The target here is a PepSY domain-containing protein from Fundicoccus ignavus, and the binder is an 87-residue minibinder.

Target sequence: MQTFEQERNILPLAEVLDQYFTKYPNSQLLKLQLEFEGPFLKYEFVGFDDTNRYTFEINAANGAILKERQKFLKPNESEKLNQKALNITNLLPLTDINQLALQHSELQHPFQWELDRVRERTVWKVELANEIGNQITEVKLDAHKGTLVQLKLKH

Starting binder, the first reference: NRRRRRRILALLLFRLKELIKQGNQAKALIIFASASQQLEALFKEEEEEEDEDEDDDEDEEDEEAYFEIRELYSMLMELRKKLEASQ

This is the structural model for those sequences.
């Protein structure tokens, strides 16, 4: 049996999180997403600390750094961002998240997996397309419990 | 949404590659046609959105989009050749 990441020949989520926090050890995450960038999948991280907002992107297959960016925060902006920080402890495996998303959707071709904050919850937002890519749905799942939070038709 | 369209095009090209490898010519032709339409739409959308307000982040995103579209076009042309060779 293969994990979600093994099936796609990409680095495990836990390893890429470790890479991010090694680079930005005192930061918190606002967003993590796995998506296509041209011909390959990439992991994208958006984080912050008391001083900066960080964007960090890597090739999902090999961990090669594609983008590193930081910007100064405005005064007191970090306090507002604390309310949007993700809870990344004890996340369900992407294998389970992807399987649950497929169970809730008639559209069977996922192409973006985004970890984000919705109100008080850390959720996975999974976008799926139909066979020819002209219909899109978004499945929002609680990232810790896997319960359905929302199903949304997109264009 | 140009960003979503680029992501969908990438998905279709990935699937096209797998379908060609599997020898599923009928479905591969359907997916190739859909990918071609998505690429054409990206070129049309780019022309129509030149009037929008811009900032530094928007300019950087446009440059990245340009390179991404070039890569997707190159991949589509490569897969077209493989599809033609397998017919």
């Amino acid at each position: 049996m293969q994990t979600f990441e093994q099936e796609r020949n990409i680095l495990p989520l836990a390893e890429v999180l470790d890479q991010y926090f090694t680079k930005y050890p005192n930061s918190q995450l606002l967003k993590l997403q796995l998506e296509f960038e041209g011909p390959f999948l990439k992991y994208e991280f958006v984080g912050f600390d008391d001083t900066n907002r960080y964007t960090f992107e890597i090739n999902a297959a090999n961990g090669a750094i594609l983008k590193e960016r930081q910007k100064f925060l405005k005064p007191n902006e970090s306090e507002k961002l604390n309310q949007k920080a993700l809870n990344i402890t004890n996340l369900l495996p992407l294998t389970d998240i992807n399987q649950l998303a497929l169970q809730h959707s008639e559209l069977q071709h996922p192409f973006q997996w985004e970890l984000d904050r919705v109100r008080e919850r850390t959720v996975w937002k999974v976008e799926l397309a139909n066979e020819i890519g002209n219909q899109i749905t978004e499945v929002k799942l609680d990232a810790h419990k896997g319960t359905l939070v929302q199903l949304k038709l997109k264009h | 949404n140009r960003r979503r369209r680029r992501r969908i095009l990438a998905l279709l090209l990935f699937r096209l590659k797998e379908l060609i490898k599997q020898g599923n010519q009928a479905k591969a032709l359907i997916i190739f046609a859909s990918a071609s339409q998505q690429l054409e739409a990206l070129f049309k959308e780019e022309e129509e959105e030149e009037d929008e307000d811009e900032d530094d982040d928007e300019d950087e995103e446009d440059e990245e989009a340009y390179f991404e579209i070039r890569e997707l076009y190159s991949m589509l042309m490569e897969l077209r050749k493989k599809l033609e060779a397998s017919q």

Every statement about binding below comes out of a model; nothing was measured at the bench.

The first mutant carried p.Arg7Lys, in helix 1 of the binder. Binding of the binder after this mutation was predicted to be better than that of the reference, so p.Arg7Lys was carried forward. Arg7 had rested against the target's Glu35, Phe36 and Phe111, paired its charge with Glu35, and hydrogen-bonded to the backbone of Phe36, with the target's Lys42 uncomfortably close. Lys7 kept the packing and the backbone hydrogen bond, but its salt bridge was now with Glu37, and the crowding with Lys42 was gone. Less repulsion between like charges may have helped.

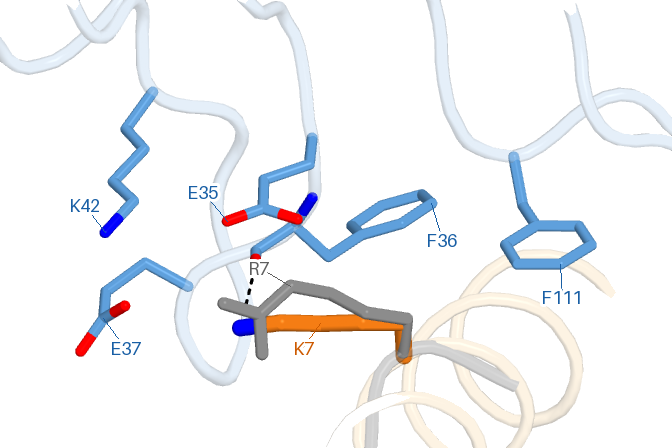
Close-up of p.Arg7Lys with the target's Glu35, Phe36, Glu37, Lys42 and Phe111; the old side chain is gray, the new one orange and the target's residues blue. These views use one predicted model apiece and draw its polar contacts as dashes; a bond that most other predictions lack is treated as absent in the text.

Next came p.Leu72Asn, in helix 3. Status of the mutation: predicted affinity strongly diminished versus the reference, which stayed as it was. Leu72 had sat against the target's Gly38, whereas Asn72 made only marginal contact there. The disturbance reached further: the binder's Lys7 lost its packing on Phe36 and its salt bridge with Glu37, and Glu68 no longer packed against Glu37. Asparagine is polar where leucine is greasy, which probably suited this spot poorly.

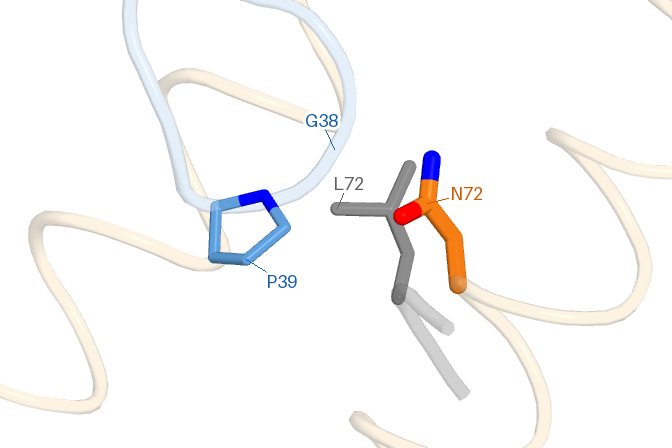
Close-up of p.Leu72Asn with the target's Gly38 and Pro39.

The third mutant combined p.Arg15Ala (helix 1) with p.Glu64Arg and p.Leu72Ile (both helix 3). With these mutations, the predicted affinity of the binder for the target fell a long way, and none was kept. Arg15 had packed on and hydrogen-bonded to the target's His109, and had both a salt bridge with Glu131 and a hydrogen bond to that residue's backbone; Ala15 held nothing steadily. Glu64 had paired with the target's Lys67. Arg64 paired with Glu37 and Glu57 instead, but sat near Lys42 and Lys67, both also positive. Ile72 lost the contact with Gly38. The short, uncharged Ala15 could not replace arginine's interactions, though the drop can't be pinned on any one of the three.

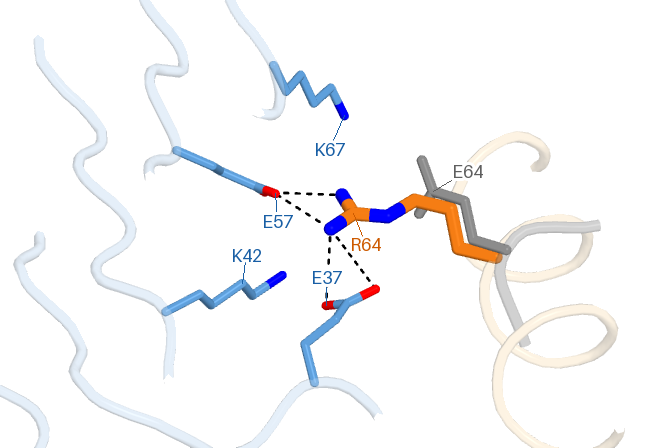
Close-up of p.Glu64Arg with the target's Glu37, Lys42, Glu57 and Lys67.

Then p.Lys27Arg was tried alone, in helix 2. Binding of the binder after this mutation was predicted to be on par with that of the reference, which therefore didn't change. Lys27 had formed a salt bridge with the target's Glu131, and Arg27 formed the same one. The binder's Arg15 lost its own salt bridge with Glu131 in this model, without a visible penalty. Both side chains are positive, which likely explains why the swap was neutral.

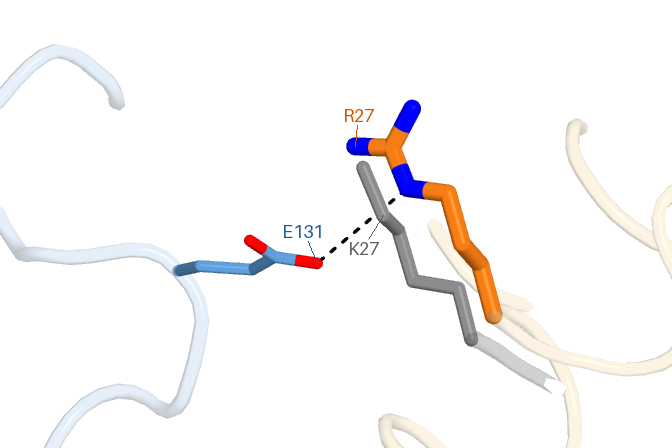
Close-up of p.Lys27Arg with the target's Glu131.

The next mutant held p.Arg3Tyr (helix 1), p.Ile30Thr (helix 2) and p.Glu71Ala (helix 3). Status of the trio: predicted affinity retained from the reference, with nothing carried forward. Arg3 had paired with the target's Glu35; Tyr3 hydrogen-bonded to Gln33 and Glu35 instead. Residue 30 was only marginally in touch with Ile132 before and after. Glu71 had packed on Pro39, and the smaller Ala71 mostly lost that. Tyrosine's polar hydroxyl may have made up for the missing charge at position 3, but opposing effects among the three could also have cancelled.

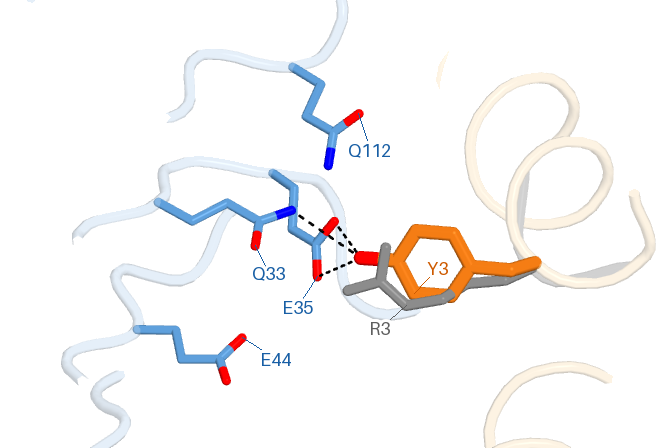
Close-up of p.Arg3Tyr with the target's Gln33, Glu35, Glu44 and Gln112.

The following mutant brought together p.Ile8Val and p.Ala10Gly in helix 1 and p.Glu71Met in helix 3. With these mutations, the predicted affinity of the binder for the target rose, and all three joined p.Arg7Lys in a new reference. Val8 held the same neighbours as Ile8: Phe111, Gly133 and Ile136 of the target. Ala10 had packed on Phe36, while Gly10 only grazed Phe36, Gly38 and Pro39. Met71 left Pro39 and packed on Glu37. Elsewhere, the binder's Leu11 gained packing on His109, while Lys7 and Glu68 each lost some contacts. Valine is as hydrophobic in character as isoleucine, which fits the unchanged contacts at position 8, but the contacts don't show which mutation brought the gain.

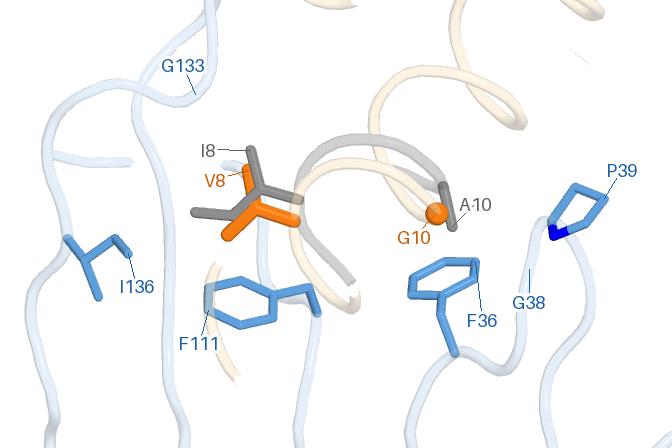
Close-up of p.Ile8Val and p.Ala10Gly with the target's Phe36, Gly38, Pro39, Phe111, Gly133 and Ile136.

From that new reference, a mutant was built with p.Arg4Gly and p.Arg15Val in helix 1 and p.Glu68Tyr in helix 3. Binding of the binder after these mutations was predicted to be worse than that of the reference, and they were dropped. Arg4 had packed on the target's Phe111, Ile136 and Lys154 and paired with Glu127, despite the like charge of Lys154; Gly4 only grazed that area. Val15 lost everything Arg15 had made with His109 and Glu131. Tyr68, by contrast, gained packing on Glu37 and Gly38 and a hydrogen bond to the backbone of Gly38. Two positive charges facing acidic residues were removed at once, which probably outweighed the tyrosine's contacts, though the three were not separated.

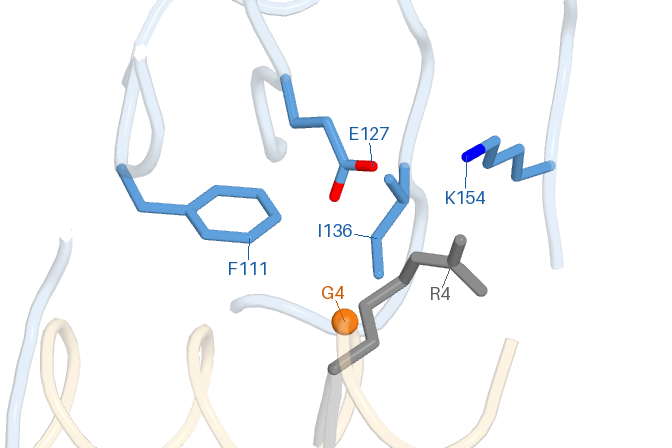
Close-up of p.Arg4Gly with the target's Phe111, Glu127, Ile136 and Lys154.

Another triple followed: p.Lys7Tyr and p.Leu13Asp in helix 1, with p.Ile31Gln in helix 2. Status of these mutations: predicted affinity greatly diminished versus the reference, which was left alone. Lys7 had paired with the target's Glu35, packed on Glu35 and Phe111, and bonded to the backbone of Phe36. Leu13 had lain at the margin near Pro39, and Ile31 had packed on Glu131 and Ile132. The model could not settle on a trustworthy placement for this mutant, so its new contacts can't be read. It did lose a positive charge and two hydrophobic side chains, any of which could have contributed.

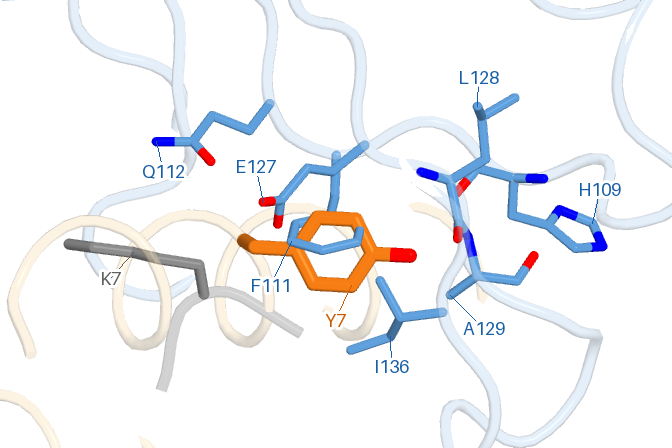
Close-up of p.Lys7Tyr, laid onto the earlier design's pose, with the target's His109, Phe111, Gln112, Glu127, Leu128, Ala129 and Ile136.

Then came p.Phe14Leu alone, in helix 1. With this mutation, the predicted affinity of the binder for the target stayed where it was, and Phe14 remained in the reference. Both side chains packed on the target's Phe36. A few contacts shifted elsewhere, with Lys7 regaining Phe36 and Glu60 losing its packing on Arg69. Leucine is also hydrophobic, so an aromatic ring was apparently not essential here.

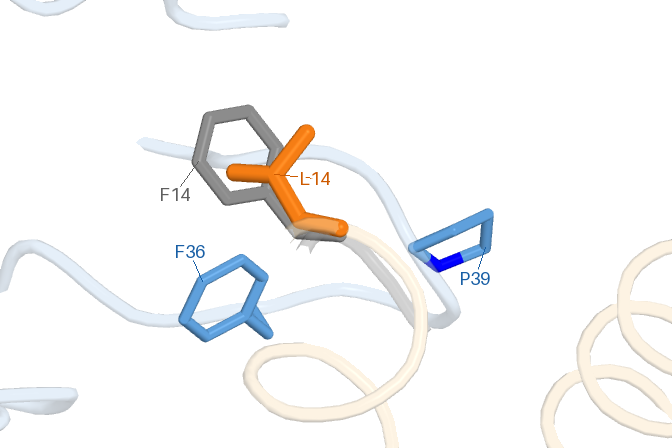
Close-up of p.Phe14Leu with the target's Phe36 and Pro39.

The single mutation p.Asp62Ala, in helix 3, was next. Binding of the binder after it was predicted to be on par with that of the reference, so nothing was updated. Neither Asp62 nor Ala62 had a steady partner on the target. Met71 moved from Glu37 to Pro39, and Glu68 gained a hydrogen bond to the backbone of Gly38. With no direct contact to lose, a neutral result is unsurprising.

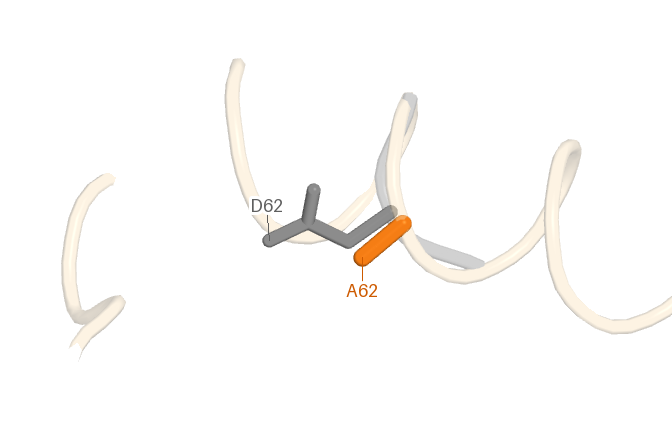
Close-up of p.Asp62Ala, with no target residue near enough to be drawn.

A mutant with p.Val8Ile, p.Leu11Val and p.Leu12Phe, all in helix 1, came after that. Status of the three: predicted affinity sharply diminished versus the reference, which stood. In the reference, Val8 packed on the target's Phe111, Gly133 and Ile136, Leu11 on Phe36, His109 and Phe111, and Leu12 on Ile132. No dependable placement came out for the mutant, so its contacts explain nothing. All three replacements are hydrophobic, which leaves changes of size or shape as a possible cause.

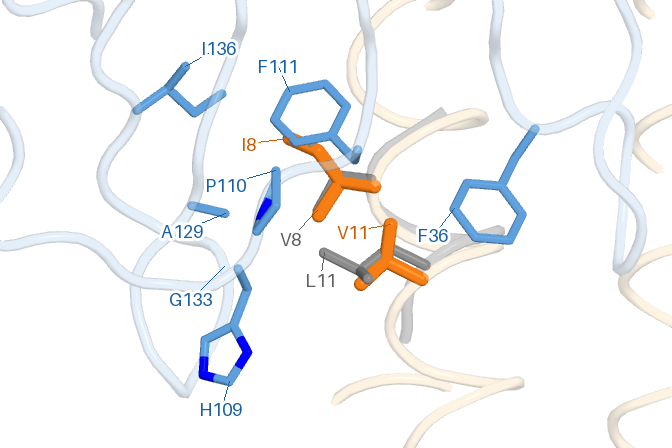
Close-up of p.Leu11Val and p.Val8Ile with the target's Phe36, His109, Pro110, Phe111, Ala129, Gly133 and Ile136.

Next up were p.Lys7Asn and p.Leu12Phe in helix 1, plus p.Lys27Pro in helix 2. With these mutations, the predicted affinity of the binder for the target fell heavily, and the reference was kept. Asn7 hydrogen-bonded to the target's Glu35 and packed on Phe111, but had no charge to offer. Phe12 spread over Glu131, Ile132 and Gly133, while Val8 lost Gly133 and Ile136. Pro27 lost the salt bridge with Glu131. Proline also tends to disrupt a helix, so it is one plausible culprit among three.

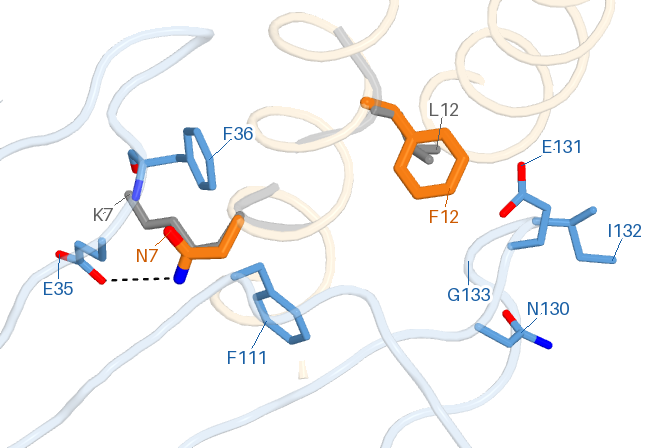
Close-up of p.Lys7Asn and p.Leu12Phe with the target's Glu35, Phe36, Phe111, Asn130, Glu131, Ile132 and Gly133.

Now p.Lys27Arg returned, this time on the newer reference. Binding of the binder after this mutation was predicted to be on par with that of the reference, and Lys27 stayed. Arg27 again kept the salt bridge with the target's Glu131, and Arg15 again lost its own. Glu60 and Met71 also gave up their packing on Arg69 and Glu37. As before, the conserved positive charge is the likeliest reason so little changed.

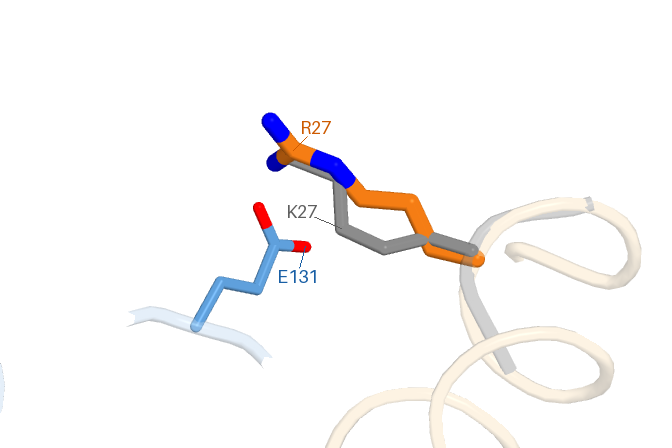
Close-up of p.Lys27Arg in the newer reference with the target's Glu131.

The next mutant had p.Leu12Ala in helix 1, and p.Glu68Arg and p.Leu72Val in helix 3. Status of this set: predicted affinity retained from the reference, which was not replaced. Ala12 lost the target's Ile132, and Val72 lost Gly38. Arg68, where Glu68 had made only marginal contact, packed on Glu37 and formed salt bridges with Glu37 and Glu57, though Lys42 and Lys67 were close by. The new opposite-charge pairs may have paid for the lost hydrophobic contacts.

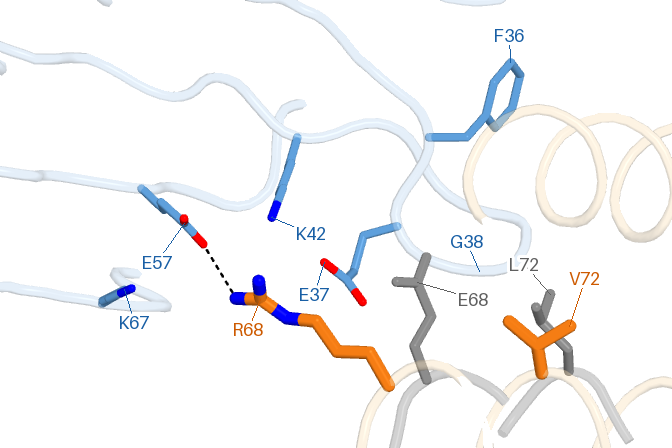
Close-up of p.Glu68Arg and p.Leu72Val with the target's Phe36, Glu37, Gly38, Lys42, Glu57 and Lys67.

One more triple sat entirely in helix 1: p.Arg3Gln, p.Leu11Val and p.Arg15Leu. With these mutations, the predicted affinity of the binder for the target dropped far below the reference, and all were rejected. Gln3 lost the salt bridge with the target's Glu35. Val11 kept Leu11's packing on Phe36, His109 and Phe111. Leu15 still packed on His109 but lost both interactions with Glu131. Losing two positive charges that faced acidic residues is a likely contributor, but the shares can't be divided.

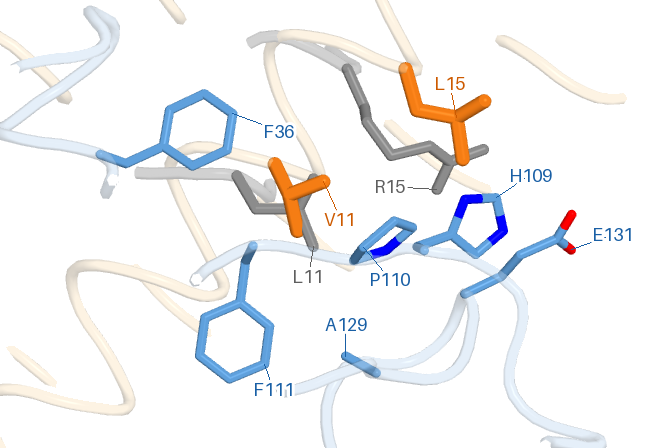
Close-up of p.Leu11Val and p.Arg15Leu with the target's Phe36, His109, Pro110, Phe111, Ala129 and Glu131.

That left the reference with p.Arg7Lys, p.Ile8Val, p.Ala10Gly and p.Glu71Met as the overall best, predicted to bind far better than the starting binder.

Final binder: NRRRRRKVLGLLLFRLKELIKQGNQAKALIIFASASQQLEALFKEEEEEEDEDEDDDEDEEDEEAYFEIRMLYSMLMELRKKLEASQ

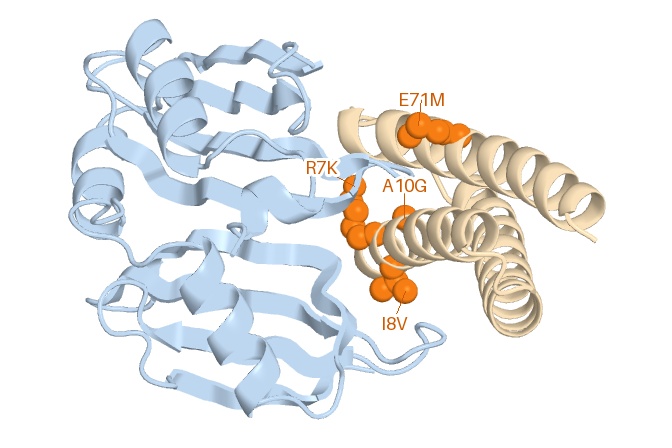
The whole final complex, with the target in pale blue, the binder in pale orange and the side chains that differ from the start as orange spheres.

As for what this target wants from a binder, the predictions favor a first helix that is both positive and greasy. Its charged positions are 3, 4, 7 and 15, facing the target's Glu35, Glu127 and Glu131. Lysine beat arginine at position 7 when tested alone, and the mutants with tyrosine or asparagine there did badly, in company. Every mutant that lost Arg15 fared worse, also always in company, so I'd keep it. Position 3 looks more forgiving, since tyrosine was tolerated in a mixed mutant. Between the charges, positions 8, 11 and 14 want hydrophobic side chains against Phe36, Phe111 and their neighbours; leucine served as well as phenylalanine at 14. Keep Leu11, since both mutants with valine there fell far, although neither tested it alone. At position 12, alanine was tolerated in a mixed mutant, while phenylalanine appeared only in poor ones.

In helix 2, position 27 needs a positive charge for Glu131, and lysine or arginine will do; avoid proline. In helix 3, Glu60 and Glu64 face the target's Arg69 and Lys67, so acidic side chains make sense there, though this was barely tested. Position 72 should stay hydrophobic: asparagine alone was costly, while valine passed in company. Position 68 is open to arginine, at least alongside other changes, and position 62 hardly matters.